A leucine near the C-terminal end of the target, an HxlR family transcriptional regulator from the Bacteroidota/Chlorobiota group, sat at the heart of this site, ringed by side chains from a 67-residue minibinder. No experiment stands behind the structures or outcomes described here; all are computed predictions.

Target: MEQITDTSIDFRACPVRNVLGRFSDKWSMLVLMGIHESKTGILRFSDLKRRIPDCSQKMLSQTLKNLERNHLVNRRQYPEVPPRVEYSLTDTGKSLMPPVNALVEWALDHFNDVVGNS

Starting binder: SSLAEEFRKELKKNGPSSLLYDAIYLKLKSGNADEKTIERIFKFLERQGNEEGVRLFREVVEERLNQ

That leucine was the target's Leu108, contacted by the binder's second and third helices. Helix 2 also covered target Leu30 and Met33, while helix 1 formed salt bridges with target Asp54. Each round mutated the baseline, meaning the best binder so far, and was compared with it.

## Round 1: positions 19 and 47

My guess from the modelling was that leucine 19 to glutamate with arginine 47 to phenylalanine greatly weakened binding. Leu19, in helix 2, had rested against target Met29 and Leu30, and the backbone of Arg47, in helix 3, had hydrogen-bonded to target Asn112. No reliable complex emerged, perhaps because burying a charge among hydrophobic residues is costly.

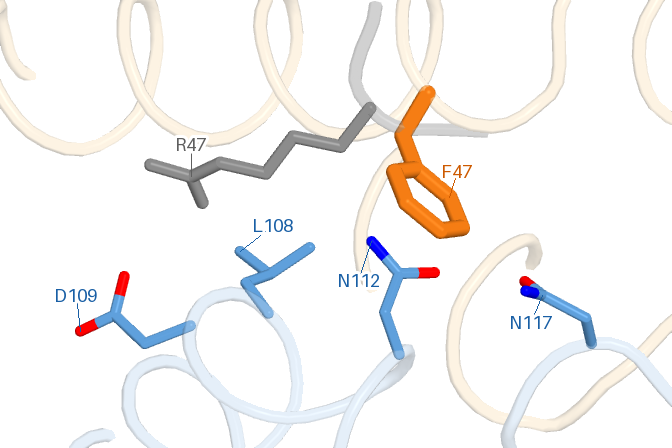
Arginine 47 to phenylalanine, with the old side chain gray, the new one orange, and target Leu108, Asp109 and Asn112 blue. In every panel, a dashed line is a polar contact in that particular model; only those that persist from model to model count as bonds in the text.

## Round 2: positions 8, 20 and 22

Here arginine 8 to lysine, leucine 20 to asparagine and aspartate 22 to isoleucine sharply lowered predicted binding. Arg8 and Asp22 had formed salt bridges with target Asp54 and Lys26, respectively. Leu20 had covered target Ala107, Leu108 and Phe111, a greasy patch that probably suited polar asparagine poorly. The variant could not be placed with confidence.

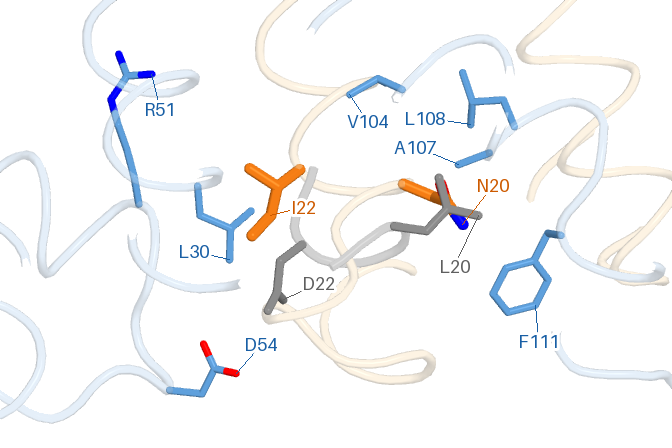
Aspartate 22 to isoleucine and leucine 20 to asparagine, near target Leu30, Asp54, Leu108 and Phe111.

## Round 3: positions 18, 19 and 26

With serine 18 to aspartate, leucine 19 to glutamine and leucine 26 to aspartate, binding was expected to be far poorer. Ser18 had only grazed the target, but Leu26 had nestled among target Leu30, Met33, Gly34 and Arg51. Making both leucines polar plausibly spoiled helix 2's hydrophobic face, although the new contacts were unresolved.

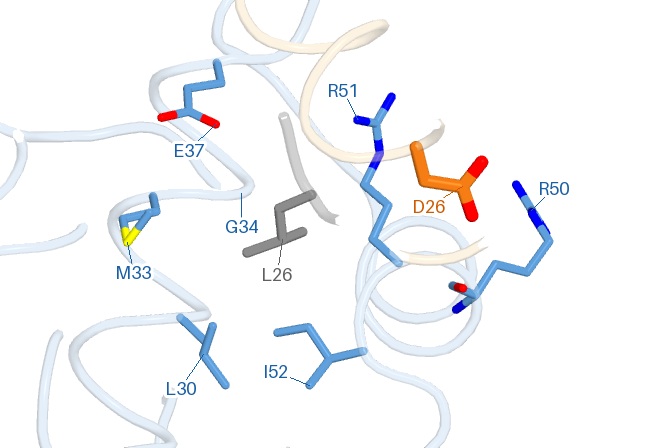
Leucine 26 to aspartate, laid onto the baseline's pose beside target Leu30, Met33 and Arg51.

## Round 4: positions 12, 25 and 40

The predictions suggested that lysine 12 to arginine, tyrosine 25 to phenylalanine and arginine 40 to glutamine severely weakened binding. The first two were conservative changes beside target Asp54 and Pro53. Neutral glutamine, however, could not replace Arg40's salt bridges from helix 3 to target Glu105 and Asp109. Without a dependable structure, that explanation remained a suspicion.

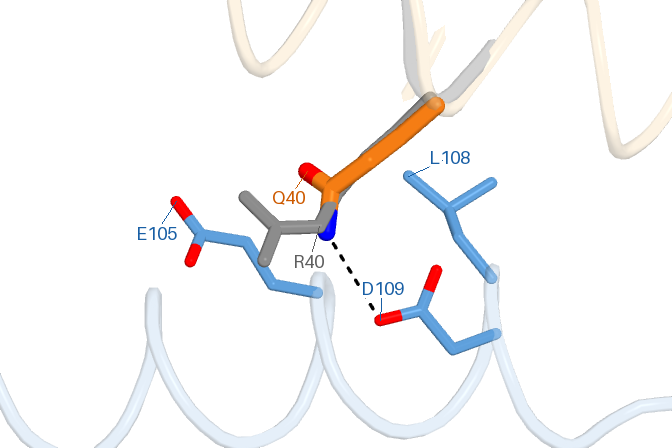
Arginine 40 to glutamine, with target Glu105, Leu108 and Asp109.

## Round 5: positions 12 and 17

Here lysine 12 to glutamate with serine 17 to asparagine greatly lowered computed binding. Position 12 exchanged its salt bridge to target Asp54 for a like-charge encounter, presumably repulsive. In the loop, Asn17 kept a hydrogen bond to target Lys26, now through its backbone. Binder Tyr25 lost target Pro53, while binder Lys29 reached target Arg51.

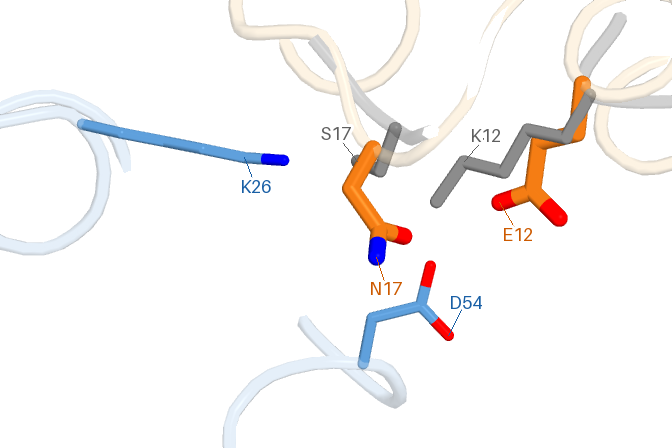
Serine 17 to asparagine and lysine 12 to glutamate, with target Lys26 and Asp54.

## Round 6: positions 25 and 44

With tyrosine 25 to aspartate and phenylalanine 44 to isoleucine, predicted binding was much poorer. Tyr25 had leaned on target Pro53, and Phe44 on target Leu108 and Phe111. No convincing arrangement was found; the smaller replacements may have lacked the broad surface that aromatic rings supply.

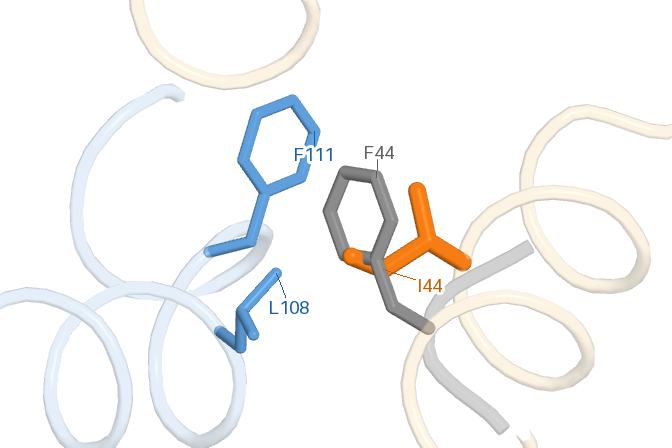
Phenylalanine 44 to isoleucine, beside target Leu108 and Phe111.

## Round 7: positions 12, 19 and 40

My reading of the prediction was that lysine 12 to glutamate, leucine 19 to proline and arginine 40 to histidine drastically weakened binding. The binder's placement became uncertain. Positive charges facing target Asp54, Glu105 and Asp109 had given way to an acid and a mostly neutral ring, and proline probably could not reproduce leucine's packing.

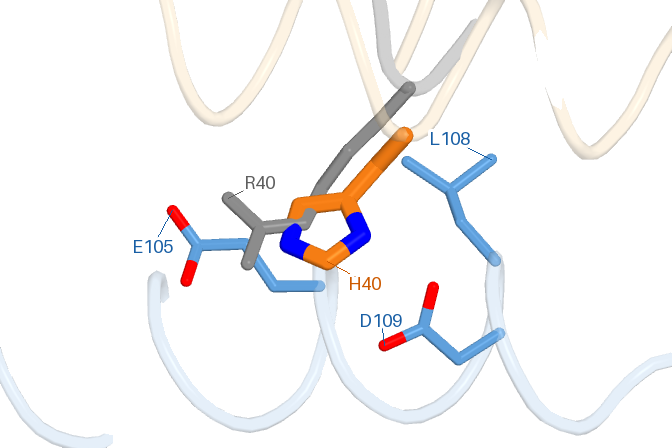
Arginine 40 to histidine, with target Glu105, Leu108 and Asp109.

## Round 8: positions 30 and 44

Here serine 30 to alanine with phenylalanine 44 to leucine steeply lowered modelled binding. Ser30 had lain against target Glu37. Both changes looked mild, yet no trustworthy complex formed. As in round 6, an aliphatic side chain may have been a poor substitute for the ring beside target Phe111, though neither round isolated it.

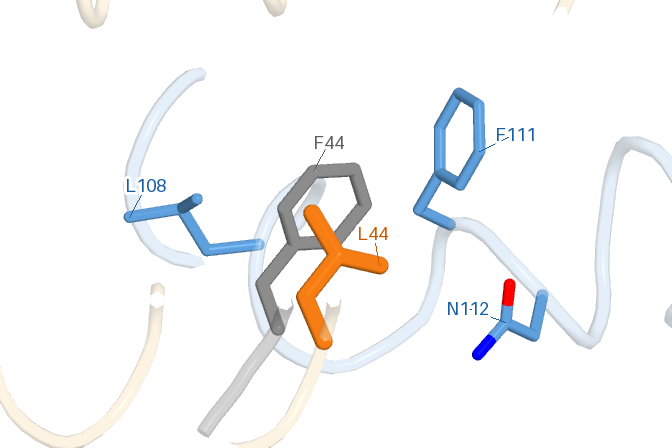
Phenylalanine 44 to leucine, near target Leu108, Phe111 and Asn112.

## Round 9: positions 18, 30 and 32

With serine 18 to lysine, serine 30 to tryptophan and asparagine 32 to arginine, binding was expected to be much poorer. Ser30 and the loop residue Asn32 had fitted against target Glu37, the latter hydrogen-bonding to its backbone. Bulkier residues might have crowded this edge, and Lys18 might have repelled target Lys26, but the geometry was too uncertain to tell.

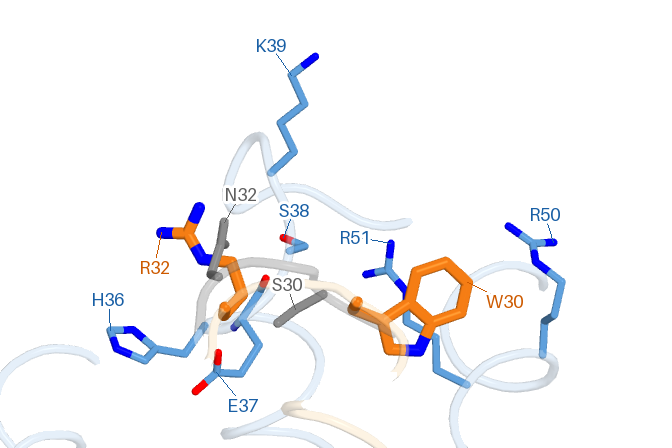
Asparagine 32 to arginine and serine 30 to tryptophan, near target Glu37, Lys39 and Arg51.

## Round 10: positions 9, 16 and 22

My guess from the modelling was that lysine 9 to glutamate, proline 16 to valine and aspartate 22 to serine strengthened binding. Position 9 had no lasting target contact before or after, and Val16 merely brushed target Phe111. Ser22 stayed against target Leu30, giving up the salt bridge to target Lys26 but removing a negative charge near target Asp54, which gained a hydrogen bond from binder Tyr21.

Relief of that repulsion may have outweighed the contacts lost by Ser17, Leu19 and Leu20 with target Lys26, Met29 and Ala107, respectively. No mutation was tested alone, and all three entered the new baseline.

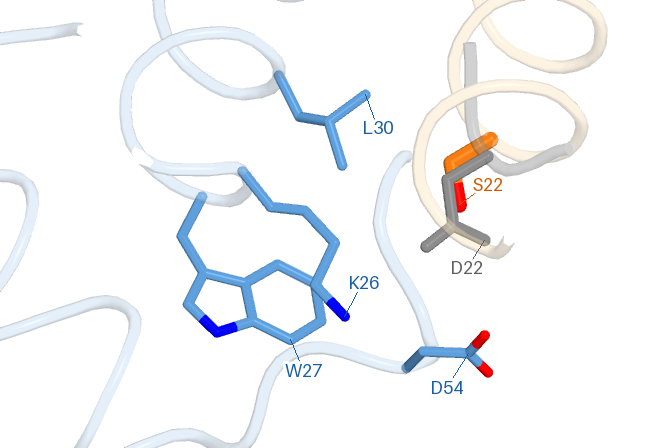
Aspartate 22 to serine, with target Lys26, Trp27, Leu30 and Asp54.

## Round 11: positions 25 and 40

Here tyrosine 25 to aspartate with arginine 40 to asparagine sharply lowered predicted binding. In this baseline Tyr25 lay against target Arg51, and Arg40 still bridged target Glu105 and Asp109. The variant found no clear docking position, plausibly because its short side chains sacrificed both packing and those salt bridges.

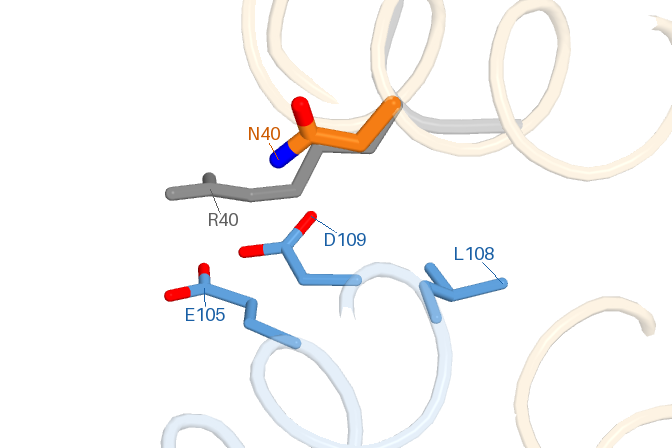
Arginine 40 to asparagine, laid onto the baseline's pose beside target Glu105, Leu108 and Asp109.

## Round 12: positions 26 and 30

With leucine 26 to glutamate and serine 30 to lysine, computed binding was far poorer. The new charges might have paired with target Arg51 and Glu37, yet no credible complex appeared. As in round 3, an acid at position 26 probably sat badly against target Leu30 and Met33.

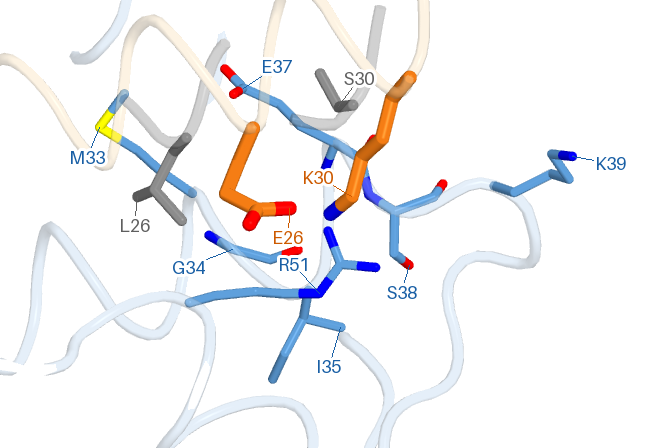
Leucine 26 to glutamate and serine 30 to lysine, laid onto the baseline's pose near target Met33, Glu37 and Arg51.

## Round 13: positions 21 and 25

The predictions suggested that tyrosine 21 to threonine with tyrosine 25 to tryptophan greatly weakened binding. Threonine, apparently too short, lost the packing and hydrogen bond with target Asp54. Tryptophan, despite its size, only skimmed target Arg51, and binder Arg40 slipped off target Leu108.

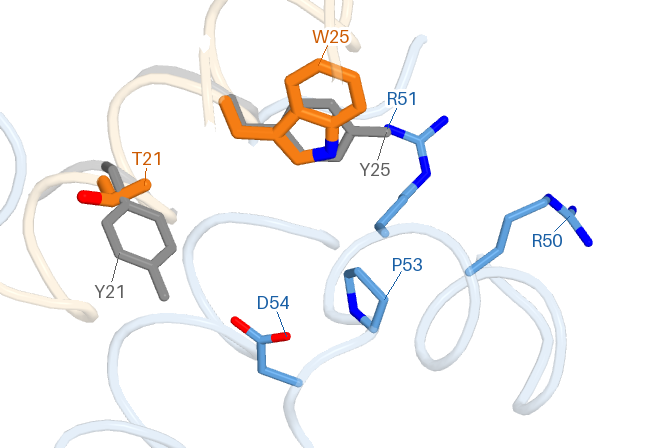
Tyrosine 25 to tryptophan and tyrosine 21 to threonine, with target Arg51, Pro53 and Asp54.

## Round 14: positions 19 and 26

Here leucine 19 to phenylalanine with leucine 26 to isoleucine raised predicted binding. Phe19 kept target Lys26 and Leu30 as neighbors and also reached target Met29 and Val104. Ile26 retained leucine's partners and added target Ile52. Elsewhere, binder Leu20, Tyr25 and Lys27 settled against target Ala107, Pro53 and Met33, respectively.

Unlike the polar residues and proline tried earlier, these side chains seemed to fill out helix 2's hydrophobic face. Their separate contributions were unknown, and both were carried into the baseline.

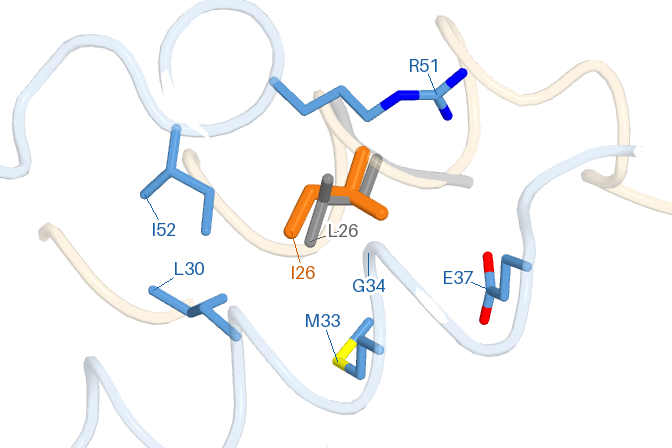
Leucine 26 to isoleucine, among target Leu30, Met33, Gly34, Arg51 and Ile52.

## Round 15: positions 3, 21 and 27

With leucine 3 to alanine, tyrosine 21 to valine and lysine 27 to arginine, binding was expected to be poorer. Position 3 had no steady target partner. Arg27 preserved lysine's links to target Glu37 and Asn101 but traded target Met33 for Val104. Val21 lost target Asp54, a plausible cause echoing round 13. Binder Ser18 and Arg40 also lost target Lys26 and Leu108, respectively.

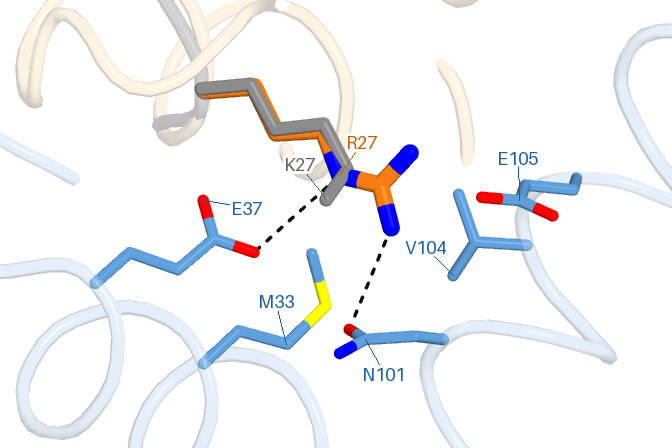
Lysine 27 to arginine, with target Met33, Glu37, Asn101 and Val104.

## Round 16: positions 17 and 41

My reading of the prediction was that serine 17 to asparagine with isoleucine 41 to leucine severely weakened binding. Position 17 grazed target Phe111 either way, but Leu41 scarcely reached target Leu108, where isoleucine had packed. The altered branching may have shifted the binder: its Asp34 approached like-charged target Glu105, and its Leu20, Tyr25 and Ile26 lost target Ala107, Pro53 and Ile52. New packing against target Glu37 and Asp109 apparently did not compensate.

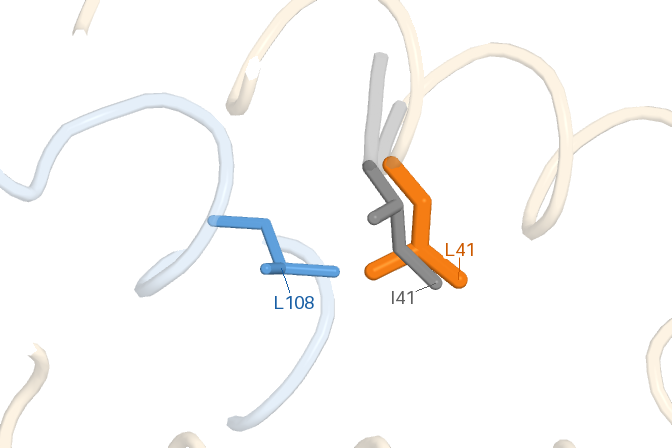
Isoleucine 41 to leucine, beside target Leu108.

## What the predictions favored

The best design came from round 14 and had a confidently modelled interface, with predicted binding far better than the start's. It carried lysine 9 to glutamate, proline 16 to valine, leucine 19 to phenylalanine, aspartate 22 to serine and leucine 26 to isoleucine.

Final binder: SSLAEEFREELKKNGVSSFLYSAIYIKLKSGNADEKTIERIFKFLERQGNEEGVRLFREVVEERLNQ

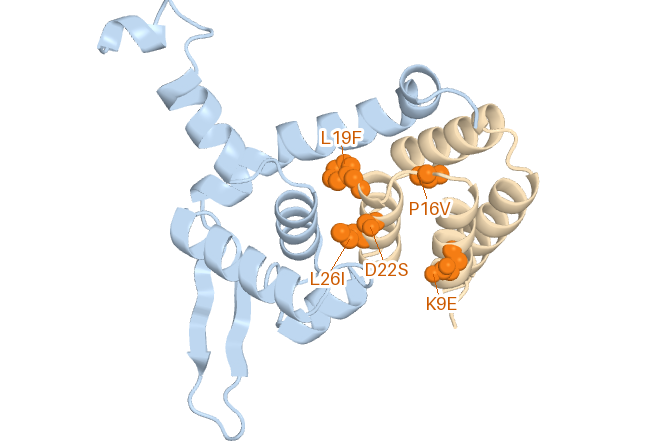
The final complex, with the target pale blue, the binder pale orange, and side chains differing from the start as orange spheres.

Because mutations always came in groups, each positional preference was an inference. The predictions favored a hydrophobic center, with binder Phe19 and Ile26 around target Leu30, and binder Leu20, Ile24, Ile41 and aromatic Phe44 around target Leu108. At the rim they favored positive side chains facing the target's acids: Arg8 and Lys12 toward Asp54, Lys27 toward Glu37, and Arg40 toward Glu105 and Asp109. They also favored binder tyrosines at 21 and 25 and small, neutral serines at 22 and 30.

They disfavored acids near target Asp54, polar residues in the hydrophobic center and bulky replacements at binder positions 30 and 32. Even seemingly conservative swaps at binder positions 41 and 44 appeared best avoided.